The binder covers a mostly loop-built surface of PurQ, a subunit of phosphoribosylformylglycinamidine synthase from Methanosphaera stadtmanae. A short stretch of strand and a few helical residues complete the site, which mixes exposed hydrophobic side chains with charged ones.

Target sequence: MTDVADVNVGIIRFPGTNCDRDIEYAVNLVGANSHYIYWNETDLSQMDVVIIPGGFSYGDYLRAGSIAGITPIIDAIKDFAKKENPVLGICNGAQILGEIDLVPGVFIENENAKFICKSKKLKVNTTRTPFTKLYKKNEVIDLPIAHKEGRYYTDNLETLYDNNQIVLTFEDGNPNGSLDNITGVCNVDGNVVAVMPHPERAVEKLLRSEDGLKFFKSFLD

The starting design is a 74-residue minibinder that meets this surface with its second and third helices.

Starting sequence: QEDPYVQLYKLFKRLLNDPDITLEEVEDKFFDFFQDIYDEFEDDLGKGEIEFLPDSLWRLFRAFLYIWKAVQEQ

Predicted starting complex, target first:
């Protein structure tokens, strides 16, 4: 149950998903088993963790959340999450999780309507999730962001604080107008996590930061 | 408007030929470049080859870093 070689990670593929290989690389780097799960599949029974990758494909006309109501895989993810299994959504995956109500709030167009690509300092506000438990609370980490629709909004902000549902906040300036600098949230139980920054792009020393590596090590137990 | 991949090639050549550049500066120049390409081609992104440009640039940047680091460690 705690052997790294026995952890199976389902990486979800929607039509037009094209950033999934960075997640596969990170999963394999930490010694877990990666499996691609396509949108027309419904069986997650062999998976221990589900990750919904980022990556925008304009030519597929894929919009965050637009597929949520019509694909069988969305229902399977909801059932998987309801059983308190770990689910991580990154960038477009975080948008999907907000649109299907698995996490509070939504990620909408950046305040200046511009694409933003840069490295950001982020605070880890909670370590109670299966993706953050190896960090120290309030640890400041360095992750890349790349998005045009990363502005977090919720009309239930007090509830997030009361329930400890804020996972990541911008530490060195708010690039996109996110409410209270929020750029990562979780559900009440903490098993479903949505983050706009890309931890899978900060897992090796060749880049400025490997601070994303613990996102993938944390779910290994 | 010059081809984004030709612009990237020119950037990589400059970075390889700069003996004093740091990894942080390489990363910052790439992020600036990526931002400029996205701004320059915003209306064309997602059409044909331009559709995959952001992810392609990221993958090429990672490949470049392996080469750049090997050159610096000689």
């Amino acid at each position: 149950m705690t052997d790294v070689a026995d952890v199976n990670v389902g990486i979800i593929r929607f039509p037009g998903t094209n950033c999934d290989r960075d997640i596969e690389y990170a999963v394999n780097l930490v010694g877990a088993n990666s499996h691609y799960i396509y949108w027309n599949e419904t069986d997650l029974s062999q998976m221990d963790v589900v990750i919904i990758p980022g990556g925008f494909s304009y030519g597929d006309y894929l919009r965050a959340g637009s597929i949520a109501g019509i694909t069988p895989i969305i229902d399977a993810i909801k059932d998987f999450a309801k059983k308190e299994n770990p689910v991580l959504g990154i960038c477009n995956g975080a948008q999907i999780l907000g649109e299907i109500d698995l996490v509070p709030g939504v990620f909408i167009e950046n305040e200046n309507a511009k694409f933003i690509c840069k490295s950001k300092k982020l605070k880890v506000n909670t370590t109670r999730t299966p993706f953050t438990k190896l960090y120290k609370k309030n640890e400041v980490i360095d992750l890349p962001i790349a998005h045009k629709e990363g502005r977090y909004y919720t009309d239930n902000l007090e509830t997030l604080y009361d329930n400890n549902q804020i996972v990541l906040t911008f530490e060195d300036g708010n690039p996109n107008g996110s409410l209270d600098n929020i750029t990562g949230v979780c559900n009440v139980d903490g098993n479903v996590v949505a983050v706009m920054p890309h931890p899978e792009r900060a897992v090796e020393k060749l880049l400025r930061s490997e601070d994303g590596l613990k996102f993938f090590k944390s779910f290994l137990d | 408007q010059e081809d984004p991949y030709v612009q990237l090639y020119k950037l990589f050549k400059r970075l390889l030929n700069d003996p004093d550049i740091t990894l942080e500066e390489v990363e910052d120049k790439f992020f600036d470049f990526f931002q400029d390409i996205y701004d320059e081609f915003e209306d064309d992104l997602g059409k044909g080859e331009i559709e995959f440009l952001p992810d392609s640039l990221w993958r090429l940047f990672r490949a470049f870093l392996y080469i750049w680091k090997a050159v610096q460690e000689q």

All structures and binding effects described here are computed, not measured. Each mutant is made from the current lead, the best design so far, and compared with it.

## Glu51Ala

Binder Glu51, in helix 3, only grazes target Ser57. What happens when it is trimmed to alanine?

Result: The edit is predicted to be neutral, and the starting design remains the current lead. Ala51 rests against target Phe56 and Ser57, and its backbone hydrogen-bonds to target Asn18. The glutamate side chain seems to contribute little.

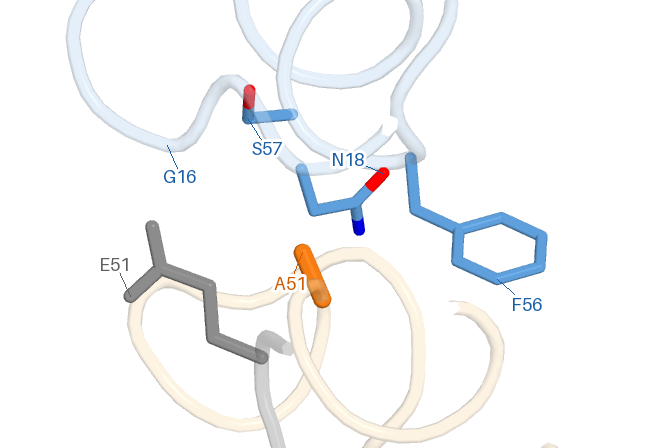
Glu51Ala near target Gly16, Asn18, Phe56 and Ser57, with the old binder laid onto the new pose; old side chains in close-ups are gray, new ones orange and target residues blue. Throughout, dashed lines are the polar contacts of just the one model drawn; only those that persist from model to model count as bonds in the text.

## Glu24Asp

In helix 2, binder Glu24 makes marginal contact with target Arg208. Does a shorter acid make a difference?

Result: The mutant ranks slightly better and becomes the current lead. Asp24 lies against target Arg208, perhaps because the shorter side chain holds its charge closer to the arginine.

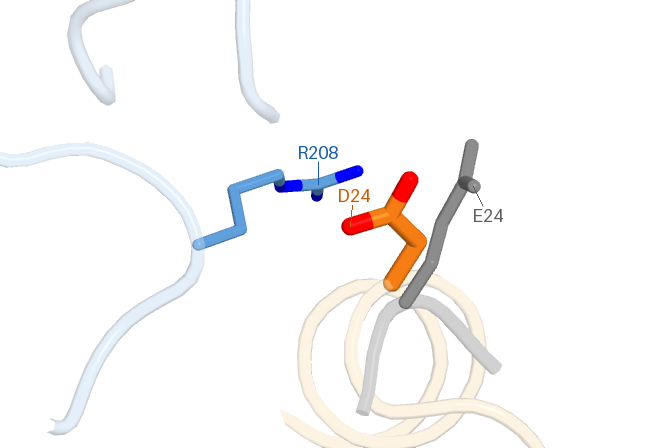
Glu24Asp beside target Arg208.

## Phe34Gln

Binder Phe34, in helix 2, leans on target Phe115 and Cys117. How does a polar glutamine fare in its place?

Result: The model finds binding about as likely as before, and the edit is set aside. Gln34 keeps the contact with target Cys117 but loses Phe115, suggesting that an aromatic ring is optional here.

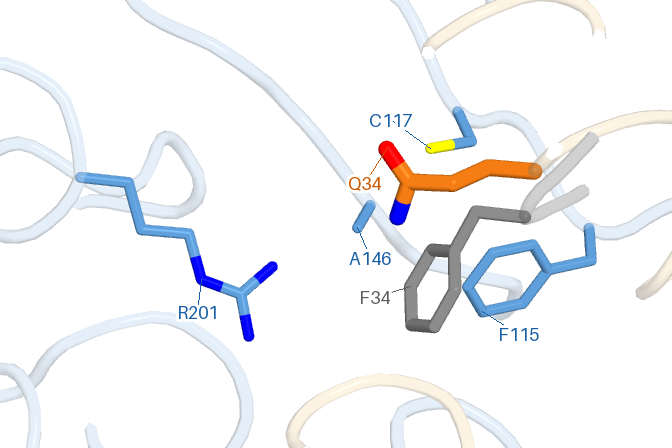
Phe34Gln with target Phe115, Cys117, Ala146 and Arg201.

## Gly46Tyr

Gly46 sits in a binder loop, just brushing target Tyr58 and Tyr61. What does adding a large side chain do?

Result: Affinity is expected to stay about level, so glycine remains. Tyr46 reaches target Phe56 and Arg63 and hydrogen-bonds to the latter. The cost of restricting a flexible loop may offset these contacts.

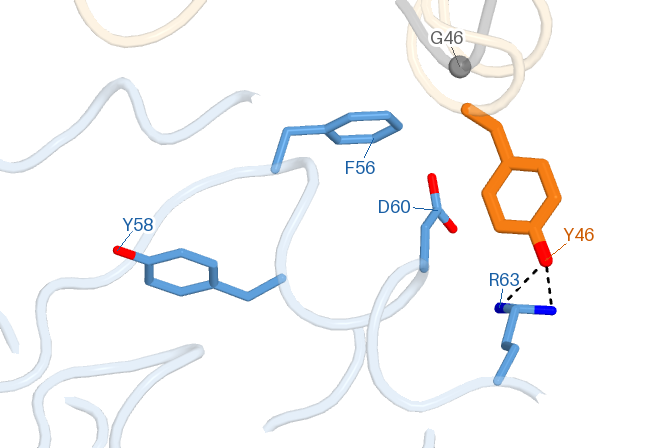
Gly46Tyr among target Phe56, Tyr58, Asp60 and Arg63.

## Trp58Arg

From helix 3, binder Trp58 lies against target Arg201 and Leu207. How does the complex respond to arginine here?

Result: The edit is predicted to destabilize the complex severely and is dropped. The model cannot place the binder reliably, so there are no new contacts to read. Plausibly, the edit removes a broad packing surface while putting a positive charge beside target Arg201.

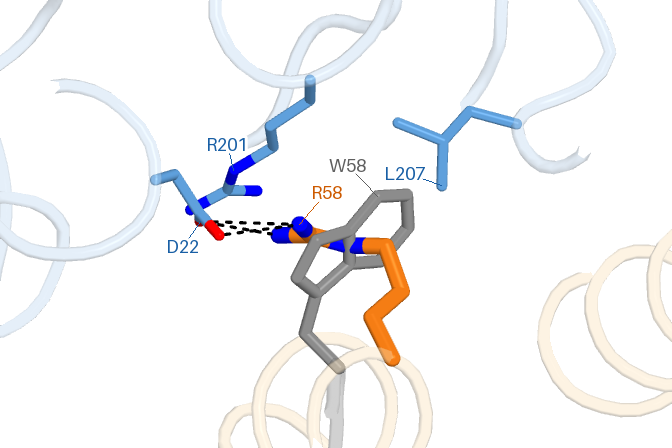
Trp58Arg with target Asp22, Arg201 and Leu207.

## Arg62Tyr

One helical turn along, binder Arg62 forms salt bridges with target Asp22 and Glu204. What follows if it becomes tyrosine?

Result: This mutant ranks far worse, and Arg62 stays. No trustworthy binding arrangement emerges. The likely reason is that an uncharged ring cannot balance the two target carboxylates as arginine does.

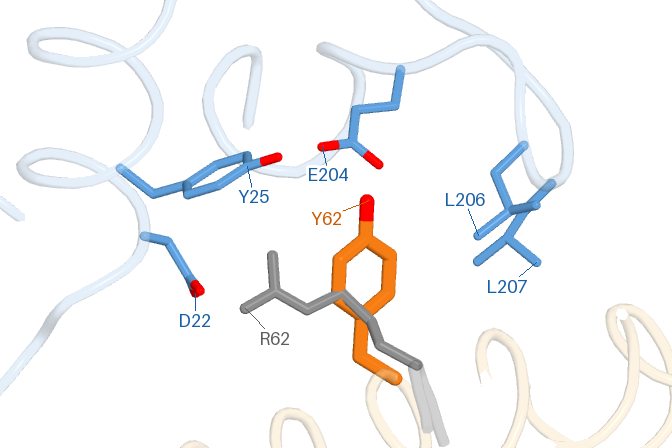
Arg62Tyr with target Asp22, Tyr25, Glu204, Leu206 and Leu207.

## Pro54Phe

Binder Pro54, in helix 3, touches target Phe56. What comes of exchanging its compact ring for phenylalanine?

Result: The edit is expected to enhance affinity and is carried forward. The binder shifts on the target, and Phe54 settles among target Phe115, Cys117, Ala146 and Arg201. A longer side chain probably reaches a patch that proline could not, although removing proline's backbone constraint may also matter. Elsewhere, binder Glu42 switches its salt bridge from target Lys148 to Lys114.

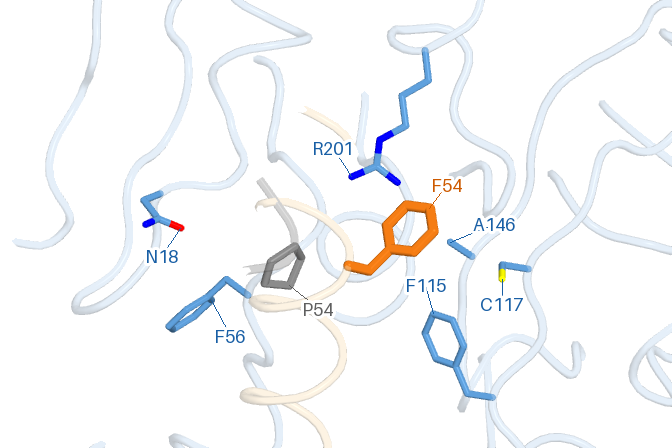
Pro54Phe amid target Asn18, Phe56, Phe115, Cys117, Ala146 and Arg201.

## Phe31Asn+Phe54Gln

Binder Phe31, in helix 2, covers target Cys117, Lys118, Ser119 and Pro144, while binder Phe54 occupies the patch just described. What if both rings become amides?

Result: Together the edits are predicted to be neutral, and the current lead is unchanged. Asn31 still touches target Cys117 and Lys118. Gln54 retains target Phe115 and Ala146 and hydrogen-bonds to Arg201. New polar contacts may compensate for lost packing, but the two edits' effects cannot be separated.

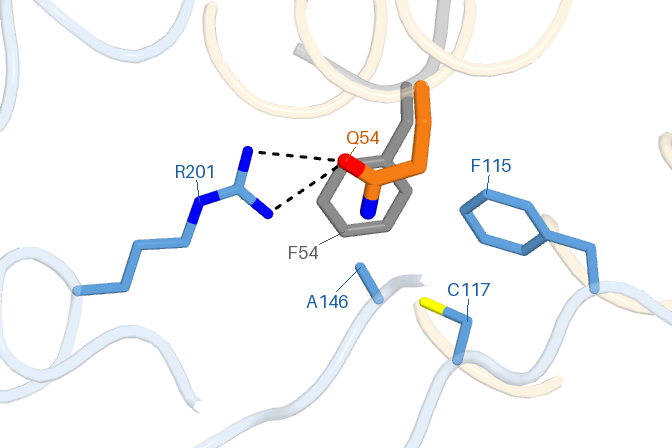
Phe54Gln with target Phe115, Cys117, Ala146 and Arg201.

## Glu27His+Phe31Asn+Phe34Met

Along helix 2, binder Glu27 touches target Arg208 and hydrogen-bonds to its backbone. Binder Phe31 covers the target strand around Cys117, and binder Phe34 meets target Phe115 and Cys117. How does changing all three play out?

Result: By the model, this mutant is far more likely to bind, and it becomes the current lead. His27 hydrogen-bonds to the backbone of target Leu206 and nestles against Leu207 and Arg208. Asn31 and Met34 both contact target Cys117, with Asn31 also reaching Lys118, and binder Asp24 gains a salt bridge to target Arg208. A closer fit to that target loop may explain the gain, but no edit was tested alone.

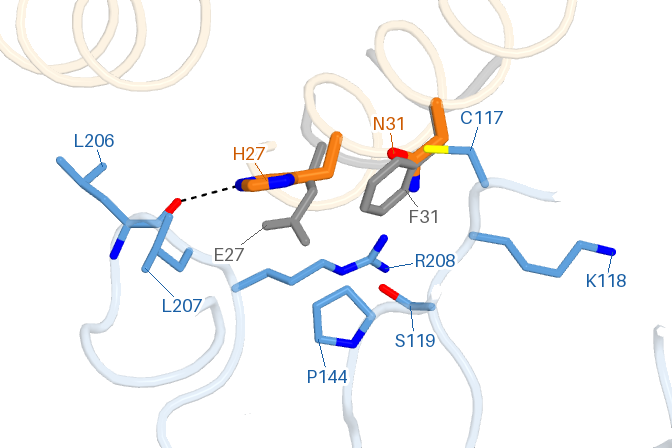
Phe31Asn and Glu27His with target Cys117 to Ser119, Pro144 and Leu206 to Arg208.

## Tyr66His

Binder Tyr66, in helix 3, hydrogen-bonds to target Glu204 and rests on Leu206. Does a smaller ring change things?

Result: The ranking hardly moves, and tyrosine is retained. His66 keeps the contact with target Leu206 without the hydrogen bond, which therefore looks dispensable.

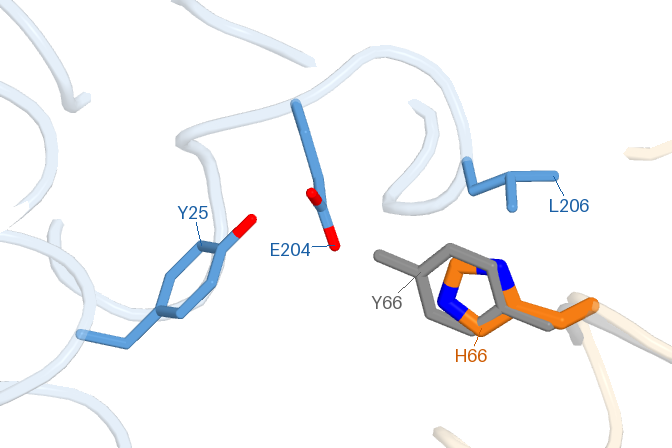
Tyr66His near target Tyr25, Glu204 and Leu206.

## Gln35Ile

In helix 2, binder Gln35 touches target Cys117 and hydrogen-bonds to its backbone. What is the effect of a nonpolar isoleucine?

Result: Predicted stability is about the same, and the edit is not kept. Ile35 still sits against target Cys117, so nonpolar packing may substitute for the lost hydrogen bond.

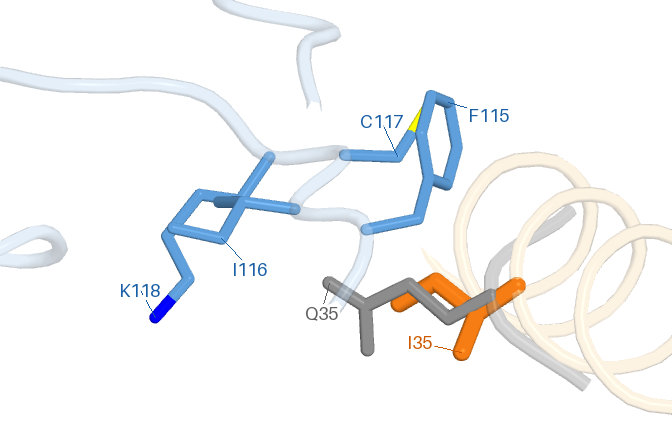
Gln35Ile alongside target Phe115, Ile116, Cys117 and Lys118.

## Tyr38His

Binder Tyr38, further along helix 2, lies against target Phe115 and Lys148. How does histidine compare?

Result: No real change in affinity is expected, so Tyr38 stays. His38 meets the same two target residues, and a smaller ring apparently suffices.

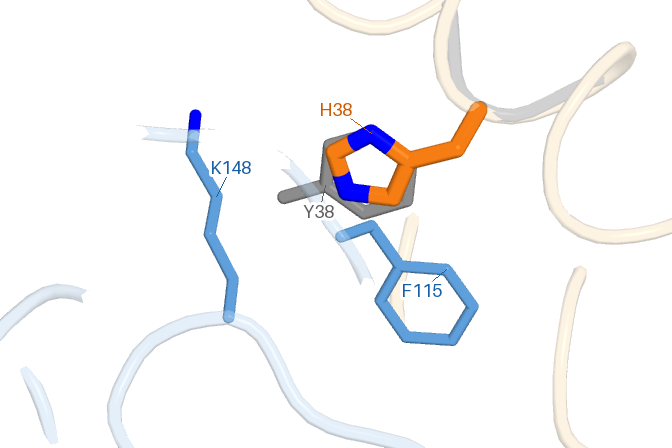
Tyr38His with target Phe115 and Lys148.

## Arg59Gln

Binder Arg59, in helix 3, sits close to another positive charge, target Arg21. What happens with an uncharged glutamine?

Result: The mutant ranks level with the current lead and is left behind. Gln59 removes the like-charge pairing and hydrogen-bonds to target Asp22. These contacts do not explain why nothing is gained.

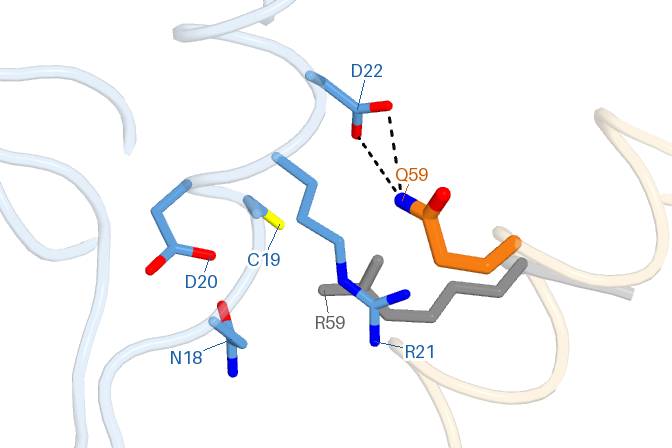
Arg59Gln beside target Asn18 through Asp22.

## Leu23Phe

Binder Leu23, in helix 2, makes a hydrophobic contact with target Leu206. What does a bulkier hydrophobe do here?

Result: The edit is predicted to be deleterious, and leucine stays. Phe23 spreads across target Lys205, Leu206 and Arg208, while binder Asp24 loses its packing against Arg208. The rigid ring may crowd this loop despite touching more of it.

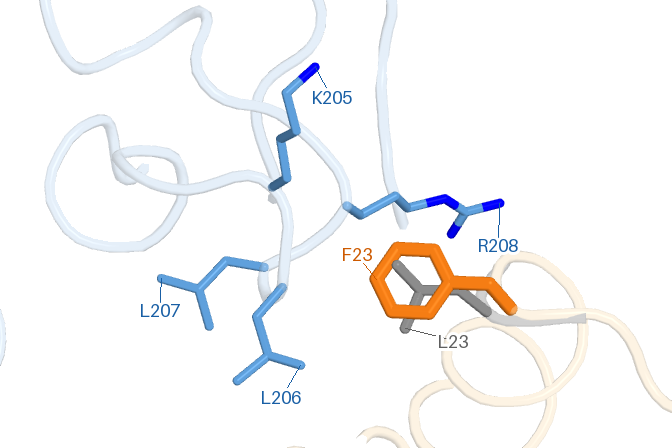
Leu23Phe against target Lys205, Leu206, Leu207 and Arg208.

## Gln35Val+Phe52Tyr

Binder Gln35 meets target Cys117 through packing and a hydrogen bond, whereas binder Phe52, in helix 3, has no consistent target partner. How do valine and tyrosine fare together?

Result: The pair is predicted to be slightly beneficial and joins the current lead. Val35 rests on target Cys117, and Tyr52 also lacks a lasting contact. The contacts offer no clear reason for the gain, and neither edit can take sole credit.

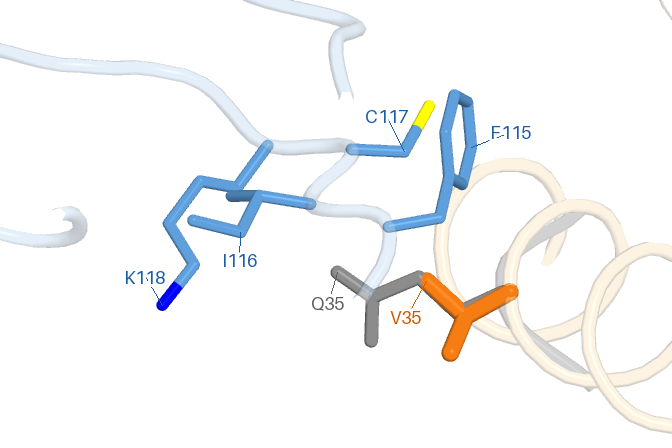
Gln35Val alongside target Phe115, Ile116, Cys117 and Lys118.

## Phe54Met

In the current lead, binder Phe54 has target Phe115 as its only steady partner. What if flexible methionine replaces the ring?

Result: The edit is predicted to stabilize the complex slightly and is kept. Met54 also touches target Phe115. It may adapt more easily to the surface, though the contacts alone do not show why it is preferred.

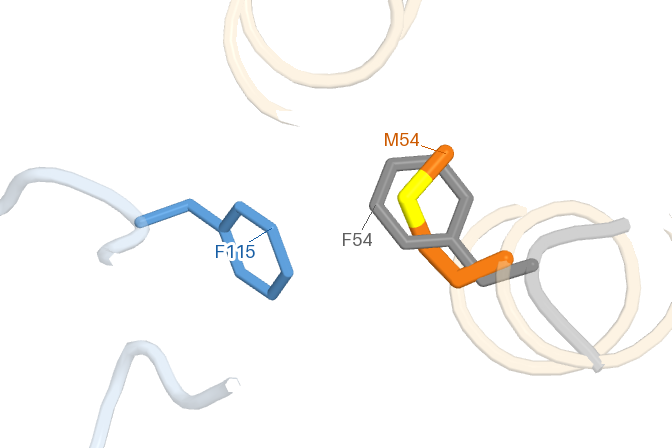
Phe54Met beside target Phe115.

## What this target wants from a binder

The best design overall carries Glu24Asp+Glu27His+Phe31Asn+Phe34Met+Gln35Val+Phe52Tyr+Phe54Met, with position 54 having begun as proline. It ranks far better than the start, and its interface is predicted with confidence.

Final sequence: QEDPYVQLYKLFKRLLNDPDITLDEVHDKFNDFMVDIYDEFEDDLGKGEIEYLMDSLWRLFRAFLYIWKAVQEQ

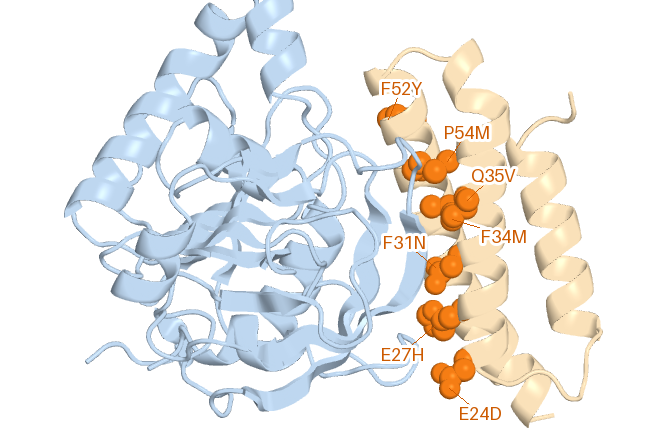
The final complex, with the target pale blue, the binder pale orange and side chains that differ from the start as orange spheres.

On binder helix 3, the predictions favor Trp58, a broad ring against target Arg201 and Leu207, and Arg62, a positive charge pairing with target Asp22 and Glu204. The replacement tried for each is expected to reduce affinity sharply. Binder position 54 does better with a side chain long enough to reach target Phe115, methionine narrowly ahead of phenylalanine.

On binder helix 2, the favored arrangement grips the target's Leu206 to Arg208 loop with aliphatic Leu23, acidic Asp24 and Asp28, and hydrogen-bonding His27. Binder Asn31, Met34 and Val35 cover target Cys117 without aromatic rings, though these three and His27 are supported only in combinations. Binder positions 38, 46, 51, 59 and 66 tolerate the substitutions tried, with no predicted gain.

The predictions argue against trading the binder's Trp58 for a positive charge, losing the charge at 62, keeping proline at 54 or placing a bulky ring at 23. They also give little reason to chase extra contacts for their own sake, since a side chain can touch more of this target and rank no better.